The target was the anaerobic ribonucleoside-triphosphate reductase-activating protein from Bacillota.

Target sequence: MLKYAGIIPDSTVDGPGIRTVIFMQGCIHDCPGCHNPQTHDINEGEEITPRELAKMVLQNLKSNHAGLTLSGGDPFLQDEELCEMLEFVKKRMPDLNIWAYTGYLFDEIKDSPMLKYLDVVVDGPFIMAKKSLKLIYCGSANQRLIDVKKTLAEGKIIELKVDRQGRIL

Starting minibinder sequence: MKDLKELLKIAEKLATGNASLEELKKYEKISEKYMKKNGMKILKNEEDRNIFLAALEVEDEILNRIEELEAALQ

All structures and changes in binding described here were computational predictions, and none was checked by experiment.

The first variant changed binder aspartate 60 to arginine, and was predicted to be strongly deleterious relative to the starting design, which remained the reference (the best design so far, from which each variant was made). Asp60, in helix 4, had formed salt bridges with target Arg51 and Lys55. With arginine there, the binder could not be placed reliably on the target, probably because attraction to this basic pair had turned into repulsion.

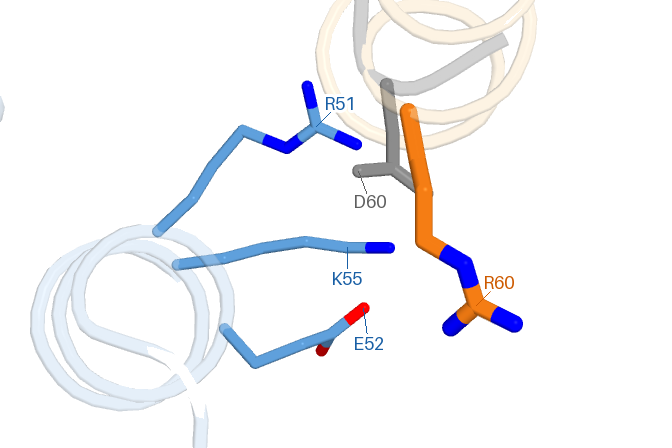
Aspartate 60 to arginine, overlaid on the earlier design's pose, with the old side chain in gray, the new one in orange and target Arg51, Glu52 and Lys55 in blue. Throughout, dashed lines are the polar contacts of just the one model drawn; the text counts only contacts that most of the models share.

Swapping binder asparagine 64 to leucine was expected to reduce affinity. Asn64, a turn further along helix 4, had hydrogen-bonded to target Arg51, whereas the nonpolar leucine found no lasting partner. Binder Glu59 gained a salt bridge to Arg51, but binder Glu57 lost its links to target Lys55 and Gln59. Asparagine was retained.

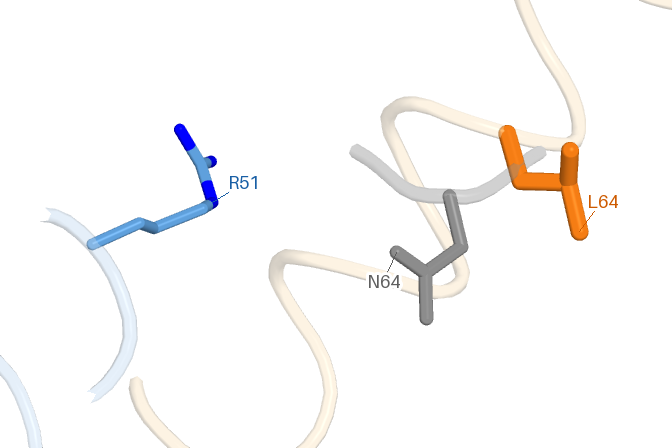
Asparagine 64 to leucine, shown with target Arg51.

Changing binder glutamate 57 to isoleucine was predicted to be neutral, and the reference stayed as it was. This helix 4 glutamate had made a salt bridge with target Lys55 and a hydrogen bond with target Gln59, while isoleucine only grazed Gln59. Those polar contacts apparently added little, as often happens when water competes for the same groups.

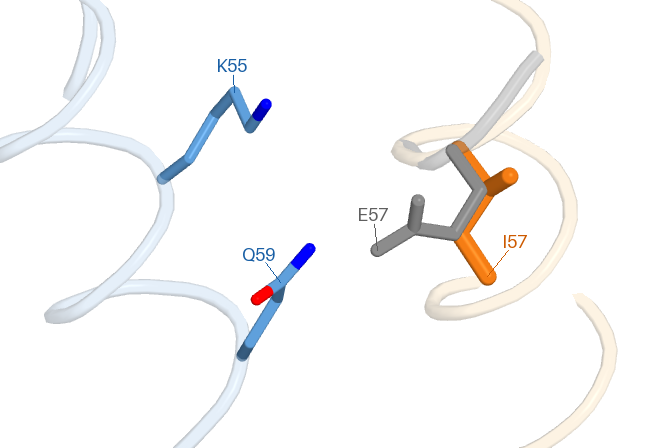
Glutamate 57 to isoleucine, shown with target Lys55 and Gln59.

The next variant combined two binder swaps, glutamate 6 to lysine and lysine 36 to arginine. The predicted effect was positive, and both entered the reference. Position 6, in helix 1, had no persistent contact with the target in either form, and position 36, in helix 2, rested against target Pro94 before and after. The contacts therefore did not explain the gain, and neither swap could be credited alone.

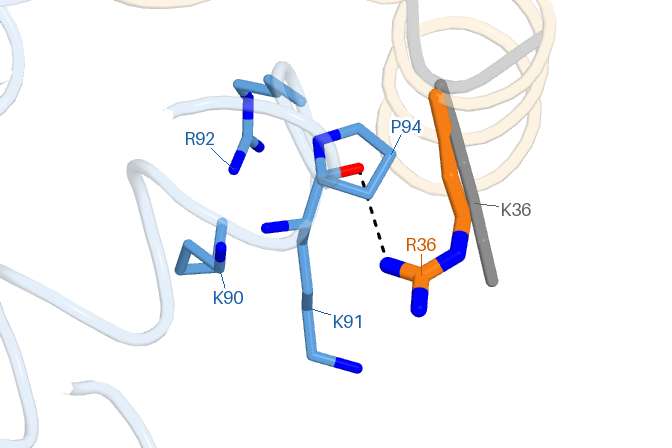
Lysine 36 to arginine, shown with target Lys90, Lys91, Arg92 and Pro94.

Methionine 35 to phenylalanine and leucine 43 to phenylalanine, made together in the binder, were predicted to be deleterious, and the pair was not kept. Each ring inherited its predecessor's partners: target Arg92 for Phe35 in helix 2, and target Leu61, Lys62, Ser63 and Met93 for Phe43 in helix 3. Binder Phe52 also reached Arg92, while binder Arg36 eased away from target Pro94. These small shifts did not reveal which swap was responsible.

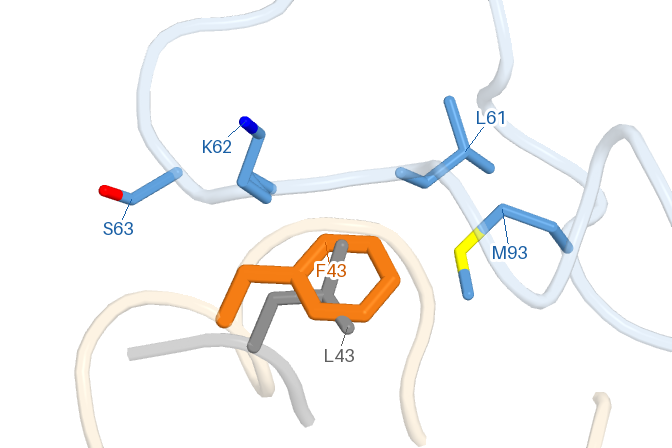
Leucine 43 to phenylalanine, shown with target Leu61, Lys62, Ser63 and Met93.

For binder phenylalanine 52 to leucine, the predicted effect was strongly negative. From helix 4, the ring had lain against target Leu58 and Met93, which the smaller leucine scarcely reached. Binder Asp60 also lost its close packing with target Lys55. This hydrophobic patch seemed to need the size and broad face of the ring, so Phe52 stayed.

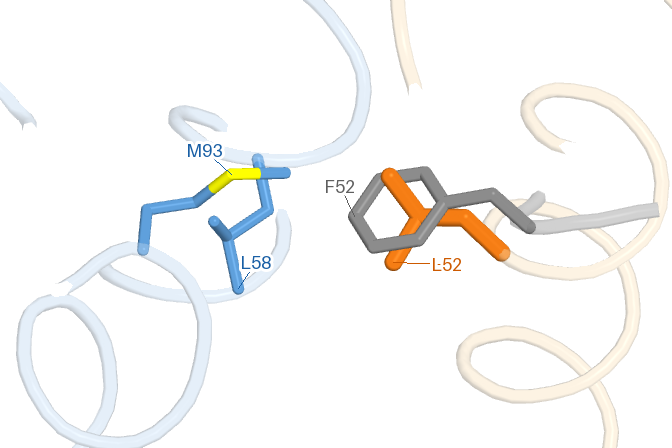
Phenylalanine 52 to leucine, shown with target Leu58 and Met93.

A variant taking binder glutamate 32 to tyrosine was expected to reduce affinity and was set aside. In the reference, this helix 2 glutamate leaned on target Lys91, and tyrosine extended the contact to target Arg92. Binder Arg36 and Leu56 also gained contacts, with target Arg92 and Gln59 respectively. The added packing may not have repaid the loss of a negative charge beside two basic residues.

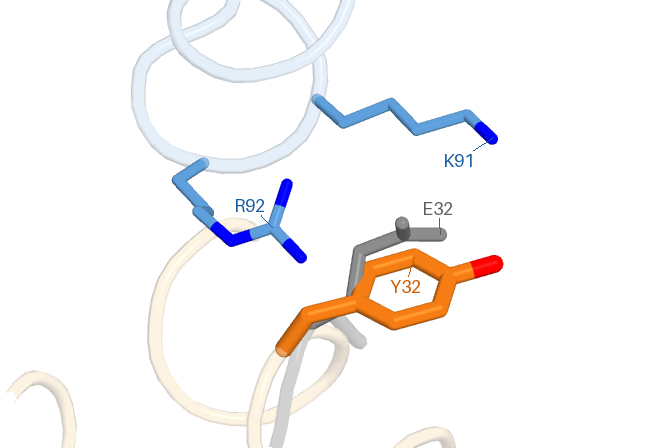
Glutamate 32 to tyrosine, shown with target Lys91 and Arg92.

Binder leucine 43 to tryptophan had a negative predicted effect, leaving the reference unchanged. The indole kept target Ser63 and Met93 and reached target Leu96, but gave up leucine's contacts with target Leu61 and Lys62. Nearby, binder Met40 lost both its contact with Leu96 and its backbone hydrogen bond to target Asp95. Tryptophan was probably too bulky to fit without disturbing its helix 3 neighbour.

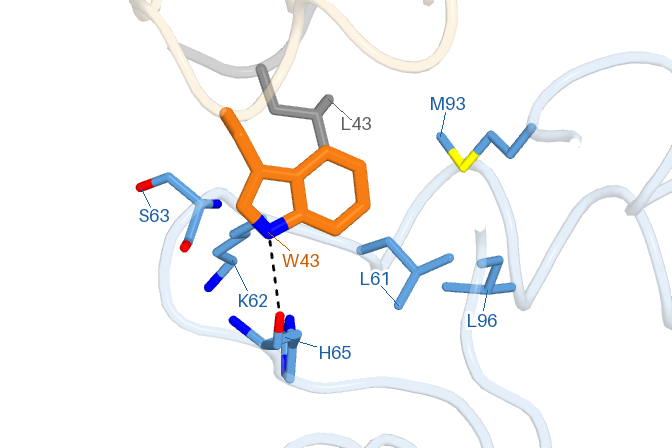
Leucine 43 to tryptophan, shown with target Leu61, Lys62, Ser63, His65, Met93 and Leu96.

Returning binder arginine 36 to lysine while changing asparagine 64 to glutamine was predicted to be strongly deleterious, and neither swap was carried forward. Lysine only brushed target Pro94, where arginine had rested, and glutamine did not maintain the hydrogen bond to target Arg51. Both swaps preserved charge and polarity, which suggested that length or shape mattered at one or both positions.

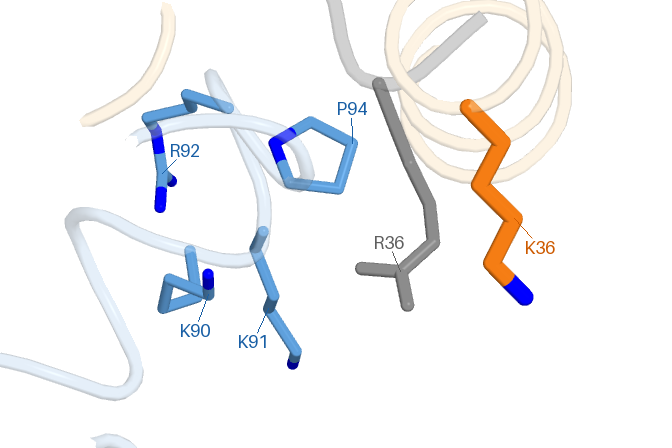
Arginine 36 to lysine, shown with target Lys90, Lys91, Arg92 and Pro94.

Another variant paired binder leucine 43 to asparagine with aspartate 60 to glutamate. It was expected to reduce affinity greatly and was dropped. Asn43 still met target Lys62 and Ser63 but lost the hydrophobic Leu61 and Met93, while Glu60 bridged to target Arg51 and no longer to Lys55. Binder Met40 also came away from target Asp95 and Leu96. New contacts, including a salt bridge from binder Glu32 to target Arg92, did not compensate. Either a polar group among hydrophobic partners or an overlong acid could have accounted for the loss.

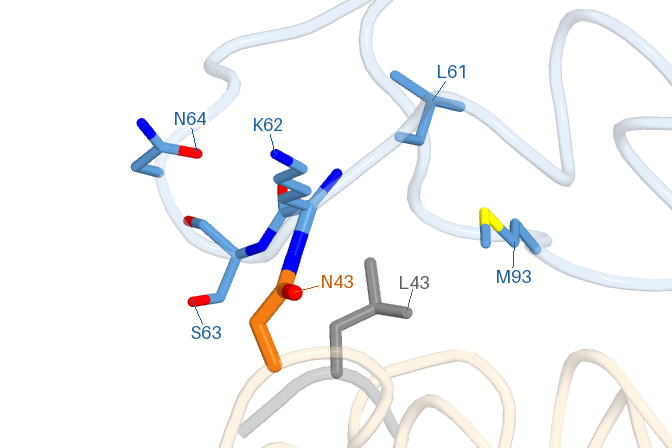
Leucine 43 to asparagine, shown with target Leu61, Lys62, Ser63, Asn64 and Met93.

When binder glycine 39 was changed to phenylalanine, the predicted effect was strongly negative. Gly39 sat in the loop between helices 2 and 3, lightly touching target Arg92, Met93, Pro94 and Asp95. The variant gave no trustworthy model of the complex, and glycine was kept. The loop may have needed either the close approach or the unusual backbone angles that glycine permits.

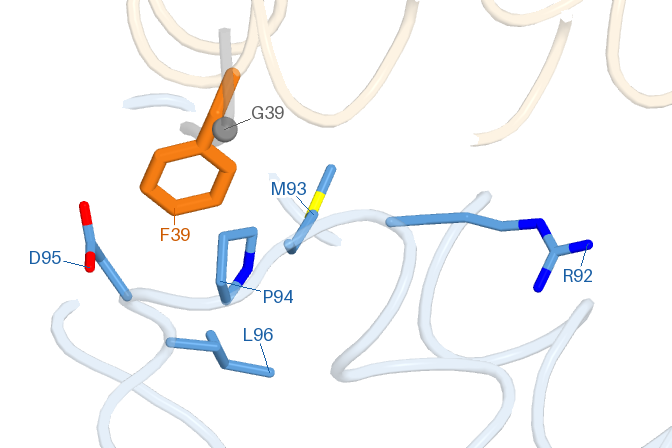
Glycine 39 to phenylalanine, shown with target Arg92, Met93, Pro94, Asp95 and Leu96.

Swapping binder leucine 63 to tyrosine was expected to leave affinity about the same, and was not adopted. Tyrosine preserved this helix 4 position's contacts with target Arg51 and Phe88 and added a hydrogen bond to target Arg92. Among other shifts, binder Ile42 gained a backbone hydrogen bond with target Ser63, while binder Met40 lost its own to target Asp95, and binder Glu32 and Arg36 loosened from target Lys91 and Pro94. Gains and losses plausibly cancelled.

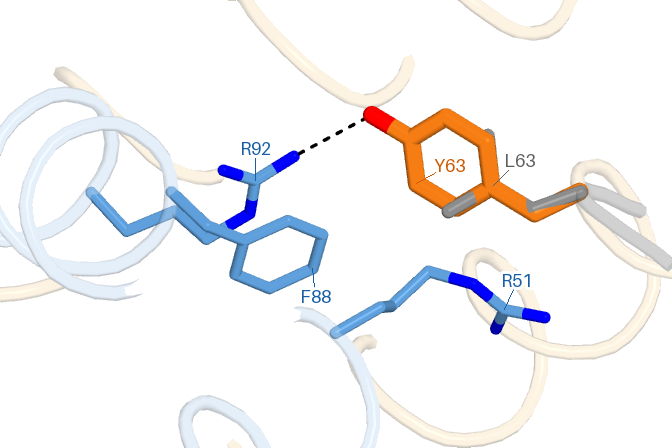
Leucine 63 to tyrosine, shown with target Arg51, Phe88 and Arg92.

Binder methionine 35 to phenylalanine, made on its own, was predicted to be beneficial, and this variant became the reference. Phe35 lay against target Arg92 as methionine had, and binder Phe52 now joined it there, although binder Arg36 drew back from target Pro94. Aromatic rings pair well with the flat, positive guanidinium group of arginine, which may have explained the gain. The result also pointed to Phe43 as the liability in the earlier double phenylalanine variant.

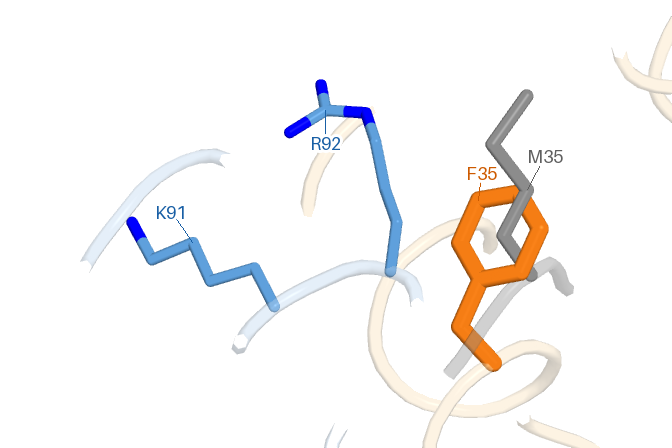
Methionine 35 to phenylalanine, shown with target Lys91 and Arg92.

Together, binder glycine 39 to asparagine and asparagine 64 to tyrosine had a large negative predicted effect, and both were discarded. Asn39 settled against target Pro94, and Tyr64 made only glancing contact with target Arg51 in place of the hydrogen bond. Binder Met40 lost its backbone bond to target Asp95, and binder Glu57 lost its links to target Lys55 and Gln59. With both ends of the interface disturbed, the cost could not be assigned to one swap.

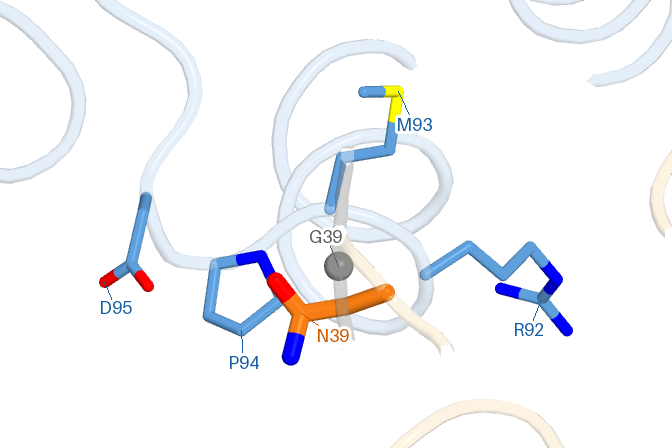
Glycine 39 to asparagine, shown with target Arg92, Met93, Pro94 and Asp95.

Changing binder phenylalanine 35 to aspartate was expected to reduce affinity sharply, so Phe35 remained. Although an acid could in principle have paired with target Arg92, the short aspartate made no consistent contact with the target. Methionine and phenylalanine had both reached that arginine, suggesting that this position depended on reach and nonpolar surface more than on opposite charge.

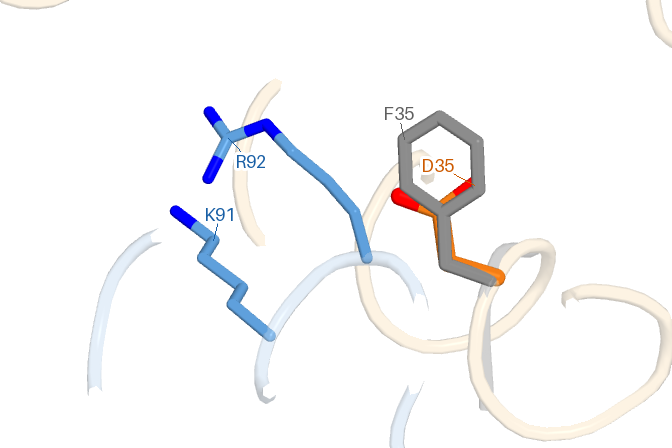
Phenylalanine 35 to aspartate, shown with target Lys91 and Arg92.

The variant with binder arginine 36 to methionine and glycine 39 to tyrosine was predicted to be strongly deleterious and was not kept. In the reference, both positions skimmed the target around Pro94. The variant's binding arrangement was too uncertain for new contacts to be read. A large residue in the loop was a plausible cause, given the phenylalanine result, but a contribution from Met36 could not be excluded.

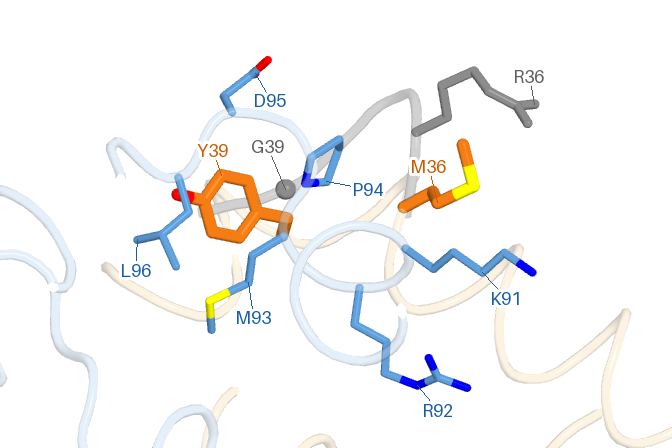
Glycine 39 to tyrosine and arginine 36 to methionine, shown with target Lys91, Arg92, Met93, Pro94, Asp95 and Leu96.

For binder methionine 40 to valine combined with leucine 43 to methionine, the predicted effect was strongly negative, and the reference stood. Met40 had covered target Met93, Asp95 and Leu96, while Leu43 spanned Met93 and the target loop from Leu61 to Ser63. No dependable placement emerged for the variant. Valine is shorter than methionine and less suited to a helix, so it may have unsettled helix 3, though neither swap was tested alone.

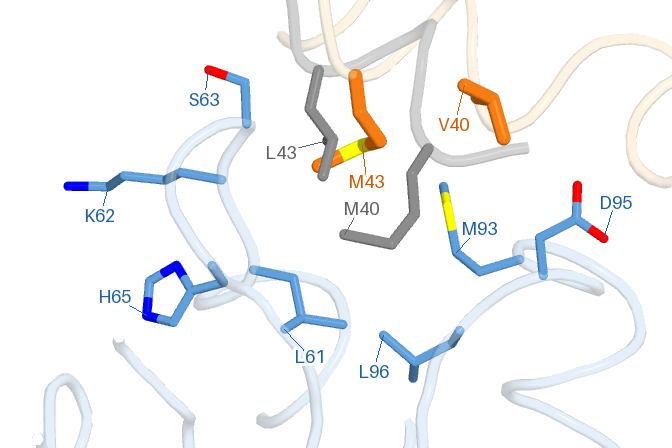
Leucine 43 to methionine and methionine 40 to valine, shown with target Leu61, Lys62, Ser63, His65, Met93, Asp95 and Leu96.

Binder glycine 39 to tyrosine, made on its own, was expected to reduce affinity greatly and was rejected. Tyrosine pressed against target Met93, Pro94 and Asp95, which glycine had only skimmed, and hydrogen-bonded to Asp95. Binder Met40, however, lost its contacts with Met93 and Asp95, including the backbone hydrogen bond. The new side chain appeared to gain its contacts by displacing a more valuable neighbour.

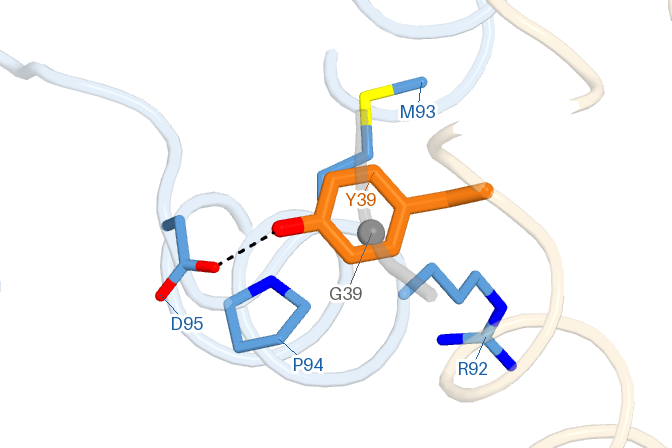
Glycine 39 to tyrosine, shown with target Arg92, Met93, Pro94 and Asp95.

The best design overall carried glutamate 6 to lysine, methionine 35 to phenylalanine and lysine 36 to arginine, and was predicted to bind far better than the starting design.

Final sequence: MKDLKKLLKIAEKLATGNASLEELKKYEKISEKYFRKNGMKILKNEEDRNIFLAALEVEDEILNRIEELEAALQ

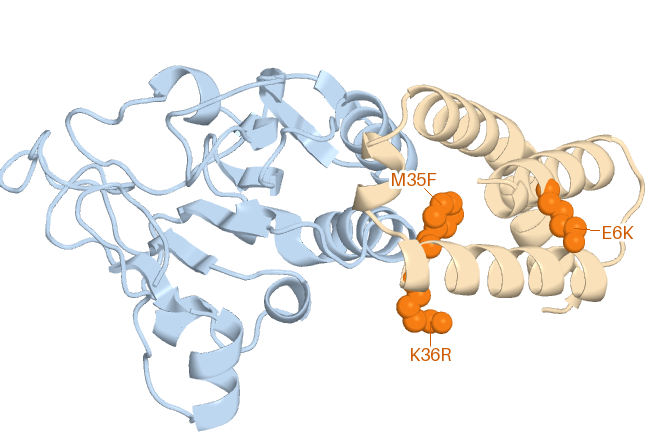
The final complex, with the target in pale blue, the binder in pale orange and the side chains that differ from the start as orange spheres.

The predictions favored a binder with well-fitted hydrophobic side chains around target Leu58, Leu61, Met93 and Leu96. That meant an aromatic ring at binder position 52, leucine at 43 in preference to larger rings, and probably methionine at 40, with its backbone bonded to target Asp95. Against target Arg92, phenylalanine at 35 was preferred to methionine and greatly preferred to aspartate. Glycine was favored at 39, where every variant with a side chain fared far worse. Binder Lys6 and Arg36 helped as a pair, with their separate roles unresolved.

Around this core, the predictions favored acidic or polar partners for the target's basic residues: binder Asp60 for target Arg51 and Lys55, binder Asn64 for Arg51, and binder Glu32 near target Lys91. Binder positions 57 and 63 were more forgiving, accepting isoleucine and tyrosine respectively. The changes to avoid were a positive charge at 60, loss of the hydrogen bond at 64, smaller side chains at 35 or 52, and bulk at 39 or 43 that won new contacts at the expense of Met40.